The target was a MaoC-like domain-containing protein from Nocardiaceae, possibly one domain of a longer chain. The site lay across several β-strands and their neighbouring loops, a surface mixing arginines and acidic residues with exposed valines. The binder was an antibody Fv. Every statement here about binding was inferred from computed structures, and nothing was measured.

Target sequence: MTVQLPEVRLPLTFQRLIMSAGASRDFAPAHIDPDAARAGGAPGAYADVMFVLAMFERCVGEWAGGRGTLQSLDGITLHGFVLAGEDVVVRGVVTQECDTSTTVDLVLVQAADRRAASATAVVRWEGA

Starting Fv: VH: QVQLQQSDAELVKPGASVKISCKASGYTFTDYFMHWVKQKPEQGLEWIGYIDPDTGYTKYNEKFKGKATLTADKSSSTAYMQLNSLTSEDSAVYFCKMGGKDYWGQGTTLTVSS VL: DIVMTQSQKFMSTSLGNRVSVTCKASQNISNDLAWFQQKPGQSPKTLIYSASNRQSGVPDRFTGSGSGTDFTLTINNVQSEDLAEYFCQQKYSAPLTFGGGTKLEIK

Here is the predicted structure of the unmutated complex.
Amino acid sequence: MTVQLPEVRLPLTFQRLIMSAGASRDFAPAHIDPDAARAGGAPGAYADVMFVLAMFERCVGEWAGGRGTLQSLDGITLHGFVLAGEDVVVRGVVTQECDTSTTVDLVLVQAADRRAASATAVVRWEGA
Amino acid sequence: QVQLQQSDAELVKPGASVKISCKASGYTFTDYFMHWVKQKPEQGLEWIGYIDPDTGYTKYNEKFKGKATLTADKSSSTAYMQLNSLTSEDSAVYFCKMGGKDYWGQGTTLTVSS
Amino acid sequence: DIVMTQSQKFMSTSLGNRVSVTCKASQNISNDLAWFQQKPGQSPKTLIYSASNRQSGVPDRFTGSGSGTDFTLTINNVQSEDLAEYFCQQKYSAPLTFGGGTKLEIK
């Protein structure tokens, strides 16, 4: 059996999307205007990559707690849109364990099975 | 074109195990989750679980934990479902279903008979 | 477990009519709802994803609406090939449960 991290779930409201755009200073119309996003071919307004990175960091941080730190987050890939109006769920699977570090494959999904983003995290453990 | 080709119908005795295959073609196998669904005649559909073939991540309906085991082989683009300790209650048509775009396999009929 | 209820098990209509198939979730599921069509002897086919988005190749006469707990699949201008059973499925939280189905008959 593979080791799976606890899931992180967050409702992605339009308000939360606007706040993310403000925090990252990415006000591209598709992130703040559903009609502009649709004109560009998306189903609706969607989050930027900085939101995705923050969610991956949260998932690892909640799992590692004070015992470890996120050393790197590599291979960040956007497979589709991260849409307002649906919950964001981040999941992780441990793929490699070394004496001082653990490698985790992360995925961000919506609607249970719609893969929107992925990355690989390395966690360094305290006291190693 | 997307195709999900499932293995042939199975007739087995109670207590046995069976492994149903679902071979995917026409898309990148690791980009989509693979679901498994049970359908009994004149009854509804039951979700068994899914596997992310890229990472091996699985999620199961609690009802099927210990009954079903989901695996995937990237090199052959094939997902598998093993059903253990079979009883007559396991007699059904089993479907694989591609996540995202929701293409369905043709179904595999399992008959458990003493 | 999230219970998906399709209160009408059977519906009968005439060609050209408009019918509505309903699906109620036992809790808020956002827009994480799909509609499937299953014709006799066939595998299910996806009609609607994310509550209101039509799948590629599905005729415009199929529309999905609703959010939260109450969802509707509307079939306008019913055609003879719409003789099928219609299921909803929530994709919000495992187990990803289906509704009990609604069989549509054409007079």

Heavy- and light-chain residues carry the prefixes H: and L:, and unprefixed residues belong to the target. Numbering runs sequentially along each chain rather than by an antibody scheme. In the starting model, CDR-H1 and CDR-H2 faced Gln4, Glu7, Arg91, Asp113 and Arg115, while the light chain reached Arg9, Glu86, Asp87 and Ala112. Each mutant was built on the best design so far, the incumbent, and compared with it.

## Mutant 1: a CDR-H2 threonine

H:Thr55→Ile was predicted to weaken binding, and the starting design stayed. The threonine had only grazed Val93 and Asp105. Isoleucine replaced its hydroxyl with a larger hydrocarbon branch, seemingly reasonable beside a valine, but the mutant could not be placed reliably on the target, so the cause remained unclear.

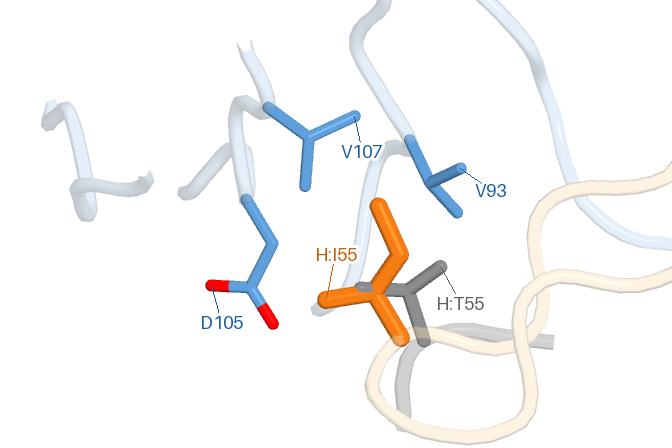
H:Thr55→Ile near Val93, Asp105 and Val107, with the old side chain gray, the new one orange and target residues blue. Here and below, any dashes link polar atoms that lie close in one sampled model; the text counts only contacts that most of the models share.

## Mutant 2: a CDR-H1 tyrosine

H:Tyr32→Asn strengthened predicted binding and became the incumbent. Neither side chain made a persistent contact with the target, so the effect was probably indirect. Elsewhere, H:Tyr50 gained a hydrogen bond to the Ala112 backbone, H:Thr55 settled against Val93, and the H:Thr58 side chain bonded to Gln4. The light chain gave up hydrogen bonds to Glu86 and Arg9, along with some packing on Ala111. Removing the ring may have let the Fv lean more on its heavy chain.

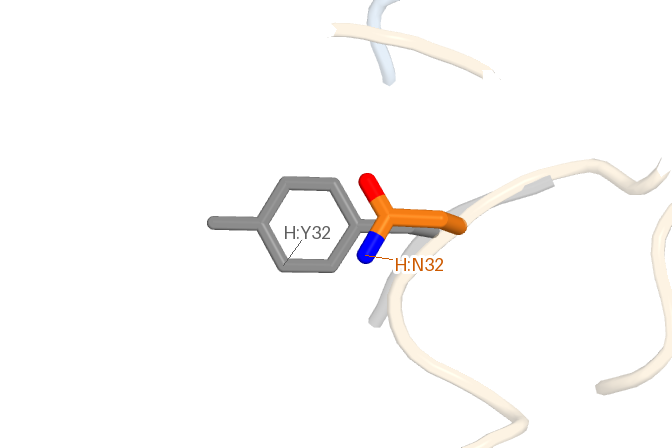
H:Tyr32→Asn, with no target residue near enough to be drawn.

## Mutant 3: a CDR-H1 phenylalanine

With H:Phe33→Thr, binding was predicted to strengthen, and the mutation was carried forward. Phenylalanine had lain against Val109 and Asp113. Threonine let go of the valine but stayed against Asp113 and hydrogen-bonded to it, plausibly because a hydroxyl suits a carboxylate better than a nonpolar ring does.

H:Tyr50 also closed onto Asp113, and H:Asp52 gained a salt bridge to Arg91. Asp113 lost its salt bridge with L:Lys91, but also an unfavorable like-charged neighbour, H:Asp102.

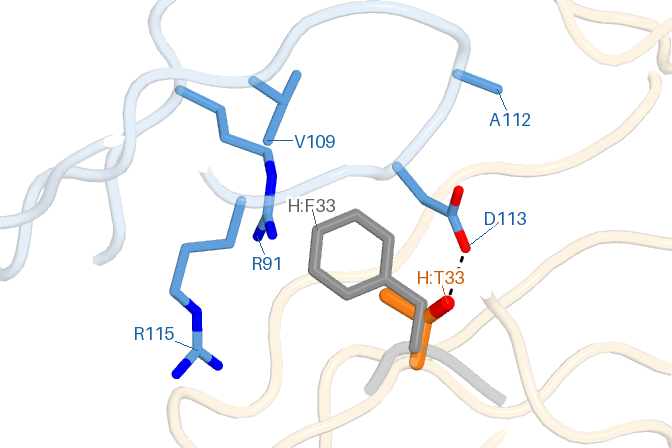
H:Phe33→Thr among Arg91, Val109, Ala112, Asp113 and Arg115.

## Mutant 4: a CDR-L2 serine

L:Ser52→Thr left predicted binding essentially unchanged and was not kept. Neither residue engaged the target consistently, so the extra methyl group presumably had nothing to act on.

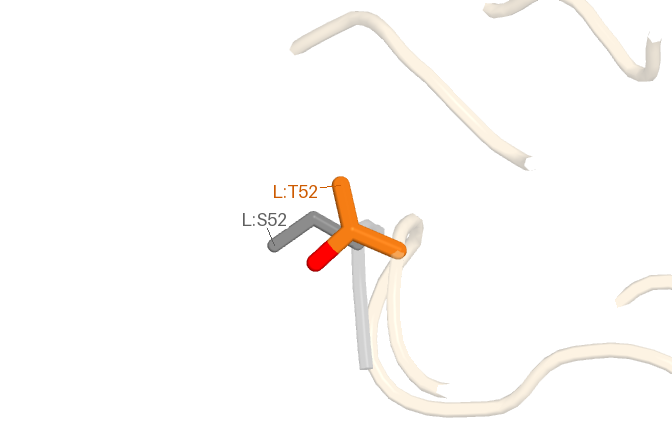
L:Ser52→Thr, with no target residue within drawing range.

## Mutant 5: charges in CDR-H1, CDR-H2 and CDR-L3

H:Asp31→Lys/H:Lys59→Asn/L:Ser93→Glu was predicted to weaken binding, so the incumbent stood. The clearest loss was the salt bridge from H:Lys59 to Glu7, which the shorter, neutral asparagine only brushed. H:Lys31 brought a positive charge near Arg115, though it made as little contact as the aspartate had, and L:Glu93 formed no salt bridge with Arg9. Either lysine change could have contributed, but the mutations were not separated.

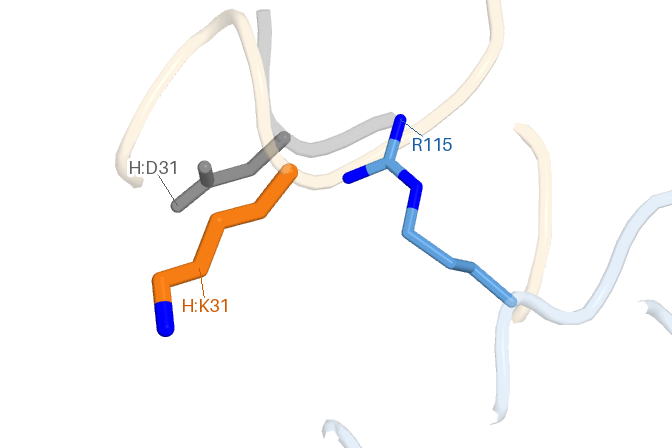
H:Asp31→Lys beside Arg115.

## Mutant 6: along CDR-H2

Predicted binding weakened sharply with H:Asp52→Ser/H:Thr55→Ser/H:Thr58→Met, which was discarded. In the incumbent, H:Asp52 had formed salt bridges to Arg91 and Arg115, H:Thr55 had rested on Val93, and H:Thr58 had hydrogen-bonded to Gln4 through backbone and side chain. The mutant yielded no dependable pose. Removing the carboxylate, methyl and hydroxyl together probably cost the loop too much of its hold, although no one mutation could be blamed.

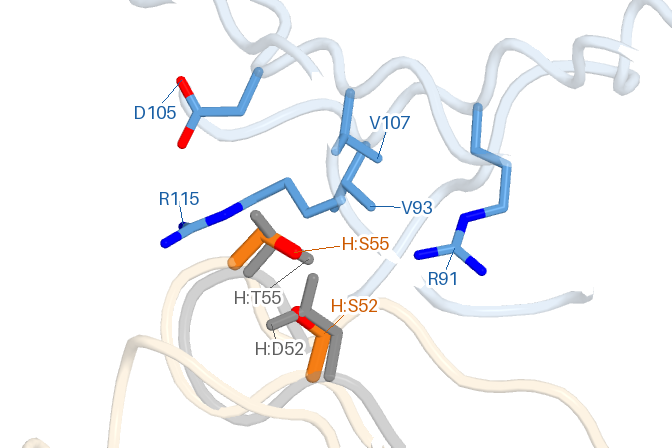
H:Thr55→Ser and H:Asp52→Ser with Arg91, Val93, Asp105, Val107 and Arg115.

## Mutant 7: a CDR-L3 tyrosine

L:Tyr92→Arg made no appreciable difference to predicted binding, and the incumbent remained. By this stage the tyrosine only skimmed Asp87, Ala111 and Ala112. Arginine made a backbone-to-backbone hydrogen bond with Ala112, but its charge found no partner despite the acidic residues nearby.

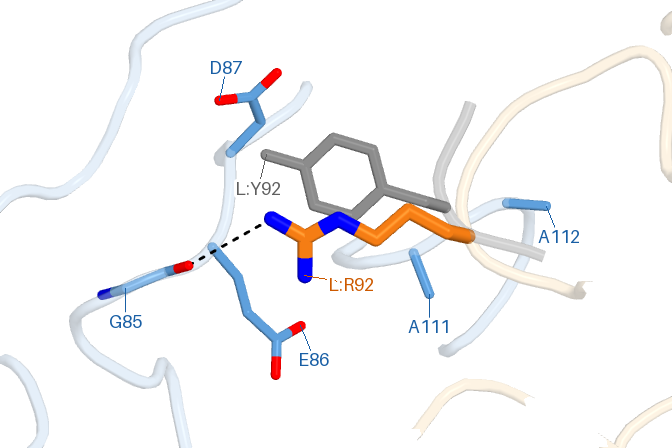
L:Tyr92→Arg near Gly85, Glu86, Asp87, Ala111 and Ala112.

## Mutant 8: CDR-H1 and CDR-L3

For H:Thr30→Ile/L:Lys91→Ser/L:Ser93→Asn, predicted binding held about level, and the mutations were dropped. H:Ile30 lost the backbone hydrogen bond to Arg115, while L:Asn93 gained a hydrogen bond to Arg9, which serine had hardly reached. These changes may have cancelled. L:Ser91 preserved the main-chain bond to Ala112, showing that this contact did not need the lysine side chain.

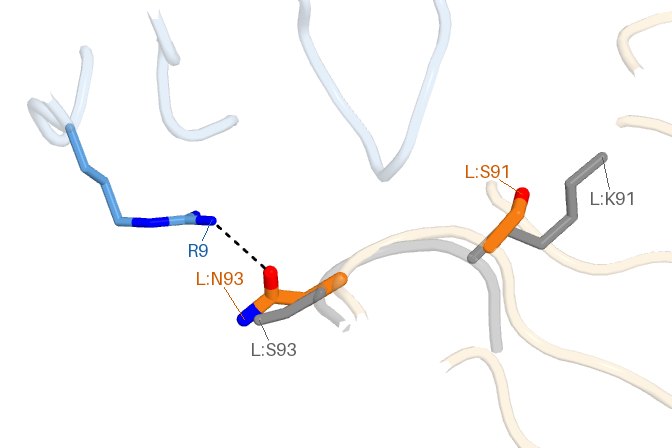
L:Lys91→Ser and L:Ser93→Asn, shown with Arg9.

## Mutant 9: CDR-H2, CDR-L1 and CDR-L3

H:Tyr57→Leu/L:Asn31→Asp/L:Ser93→Asn was predicted to weaken binding greatly and was set aside. H:Tyr57 had spread over Gln4, Arg91 and Val93 and hydrogen-bonded to Glu7. Leucine offered neither a flat ring nor a hydroxyl, and L:Asp31 put a negative charge where asparagine had lightly touched Glu86. Since L:Asn93 had been tolerated in mutant 8, the other mutations were the likelier causes, but no trustworthy pose emerged to check this.

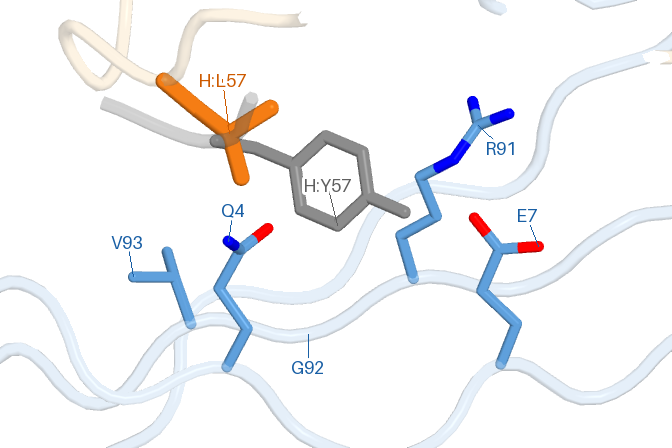
H:Tyr57→Leu against Gln4, Glu7, Arg91, Gly92 and Val93.

## Mutant 10: a CDR-L1 asparagine

On its own, L:Asn31→Arg greatly weakened predicted binding, leaving the incumbent in place. An arginine near Glu86 might have been expected to form a salt bridge, yet the complex could no longer be modelled with confidence. The asparagine's marginal contact did not explain so large an effect.

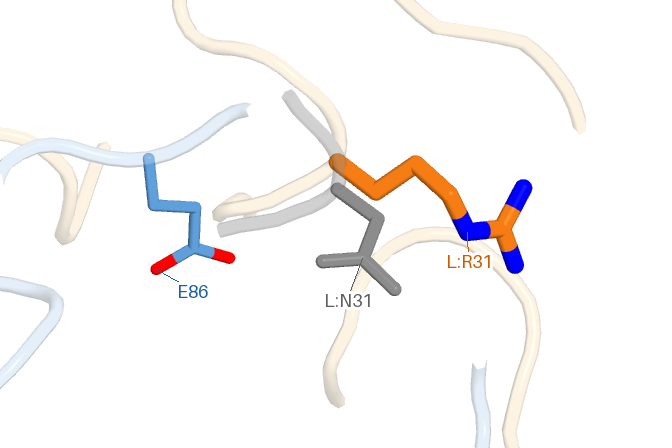
L:Asn31→Arg near Glu86, with the mutant laid onto the incumbent's pose.

## Mutant 11: a CDR-H1 threonine

Weaker binding was predicted for H:Thr33→Tyr, so threonine stayed. Tyrosine lay against Asp113 and Arg115 and hydrogen-bonded to Arg91, but gave up the hydrogen bond to Asp113. H:Tyr50 lost its contacts with Ala112 and Asp113, and H:Asp52 its salt bridge to Arg91, while the light chain regained contacts with Glu86, Ala111 and Arg114. Together with the earlier phenylalanine, this suggested that a ring here kept neighbouring heavy-chain residues from seating closely, even when it carried a hydroxyl.

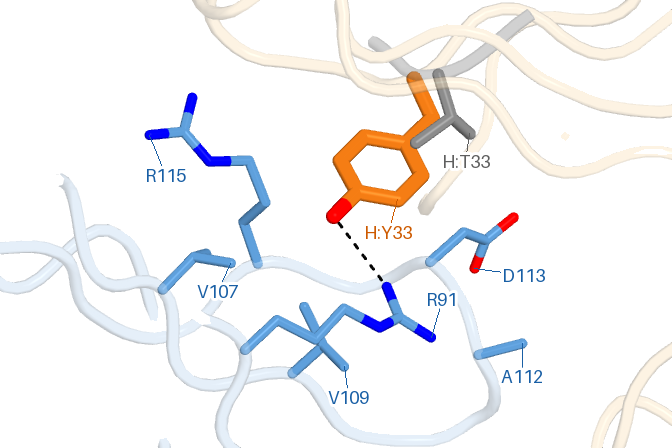
H:Thr33→Tyr among Arg91, Val107, Val109, Ala112, Asp113 and Arg115.

## Mutant 12: earlier in CDR-H1

H:Thr30→Ser was predicted to leave binding much as it was, and was not adopted. Both residues hydrogen-bonded to Arg115 through the backbone, so the threonine methyl appeared dispensable in this pose.

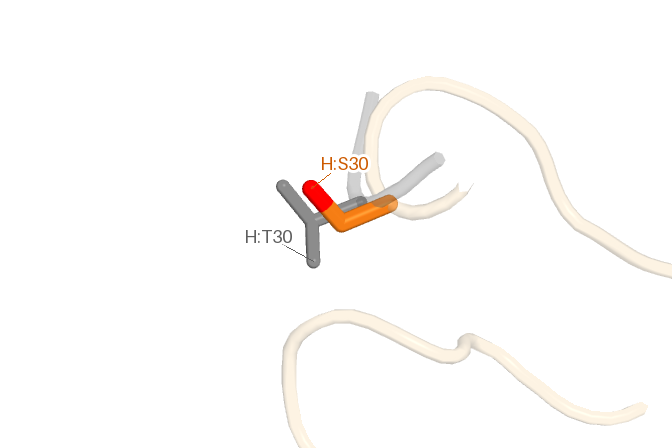
H:Thr30→Ser, with no target residue close enough to appear.

## Mutant 13: CDR-H2, CDR-L1 and CDR-L3

H:Thr55→Ile/L:Ser30→Tyr/L:Tyr92→Arg was predicted to strengthen binding greatly and became the incumbent. The pose shifted. Where threonine had rested only on Val93, H:Ile55 covered Arg91, Gly92, Val93, Asp105 and Val107, a strand surface whose valines suited a branched hydrocarbon. L:Arg92 now formed a salt bridge to Asp87, despite lying near the like-charged Arg9. L:Tyr30 made no lasting contact, whereas serine had touched Glu86.

Arg115 gained a hydrogen bond from the H:Thr30 side chain, plus a main-chain bond and a salt bridge from H:Asp31. In exchange, H:Tyr50 left Ala112 and Asp113, and H:Asp52 lost its salt bridge to Arg91.

H:Ile55 alone had weakened predicted binding in the starting design, and L:Arg92 alone had been neutral. The gain therefore probably depended on the combination or on the earlier CDR-H1 changes, and could not be credited to one mutation.

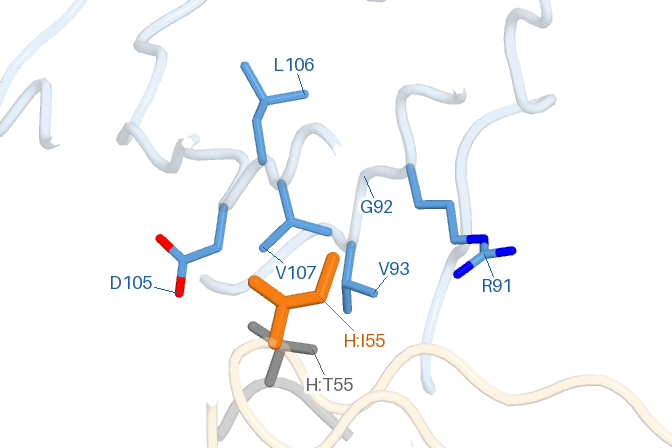
H:Thr55→Ile against Arg91, Gly92, Val93, Asp105, Leu106 and Val107.

## Mutant 14: CDR-H1 and CDR-H2

With H:Thr30→Asp/H:Asp31→Glu/H:Asp54→Gln, predicted binding weakened markedly, and the incumbent was retained. H:Asp30 and H:Glu31 held Arg115 only through backbone hydrogen bonds, losing the side-chain hydrogen bond and salt bridge, respectively. H:Gln54 hydrogen-bonded to Arg115 and Ser118, but lacked the aspartate's salt bridge and its packing on Val107.

The pose moved again. H:Asp52 paired with Arg115 and H:Tyr50 returned to Ala112 and Asp113, but H:Tyr50 and H:Ile55 stopped packing on Arg91, and H:Thr33 lost its main-chain bond to Asp113. The net charge was unchanged, so the placement of the carboxylates probably mattered more than their number.

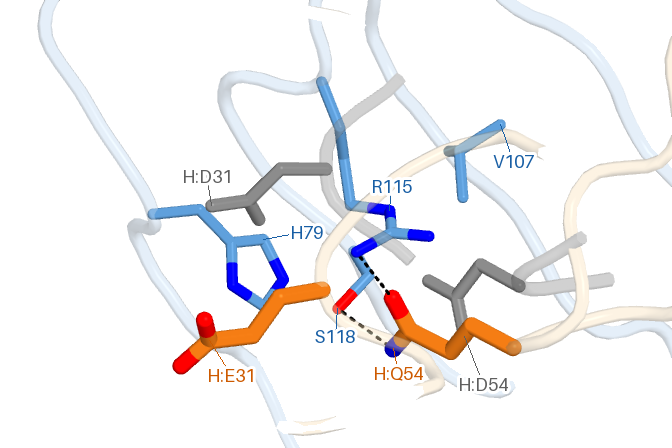
H:Asp54→Gln and H:Asp31→Glu with His79, Val107, Arg115 and Ser118.

## The best design and what the target favored

Mutant 13 was the best overall, carrying H:Tyr32→Asn/H:Phe33→Thr/H:Thr55→Ile/L:Ser30→Tyr/L:Tyr92→Arg. Its interface was modelled with confidence, and it was predicted to bind far more strongly than the starting Fv.

Final Fv: VH: QVQLQQSDAELVKPGASVKISCKASGYTFTDNTMHWVKQKPEQGLEWIGYIDPDIGYTKYNEKFKGKATLTADKSSSTAYMQLNSLTSEDSAVYFCKMGGKDYWGQGTTLTVSS VL: DIVMTQSQKFMSTSLGNRVSVTCKASQNIYNDLAWFQQKPGQSPKTLIYSASNRQSGVPDRFTGSGSGTDFTLTINNVQSEDLAEYFCQQKRSAPLTFGGGTKLEIK

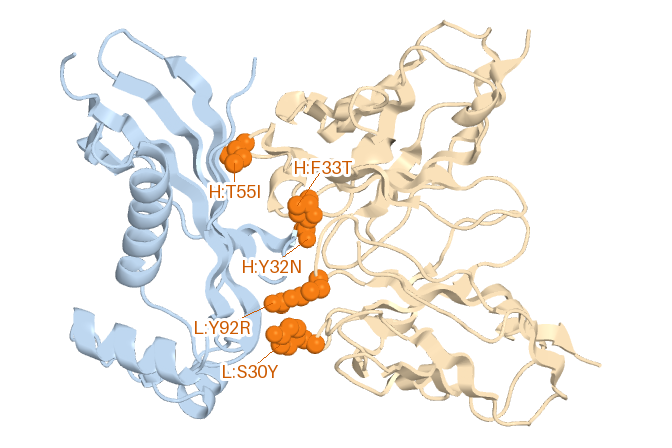
The final complex, with the target pale blue, the binder pale orange and side chains that differ from the start as orange spheres.

The predictions favored an interface carried mainly by CDR-H1 and CDR-H2. Arg115 was best met by short acidic side chains, H:Asp31 and H:Asp54, with the hydroxyl of H:Thr30 alongside. Asp113 suited compact hydrogen-bonding partners: H:Thr33, H:His35 and the H:Gly100 backbone. The strand surface around Arg91, Val93 and Val107 took the rings of H:Tyr50 and H:Tyr57 and, in the final setting, the branched H:Ile55. At the margins, H:Thr58 hydrogen-bonded to Gln4 and L:Arg92 paired with Asp87.

The models argued against aromatic residues at H:32 and H:33 and against arginine at L:31. Less directly, because these came in combinations, they disfavored stripping the CDR-H2 contacts or disturbing the aspartates around Arg115. Conservative serine and threonine swaps at the periphery gained nothing.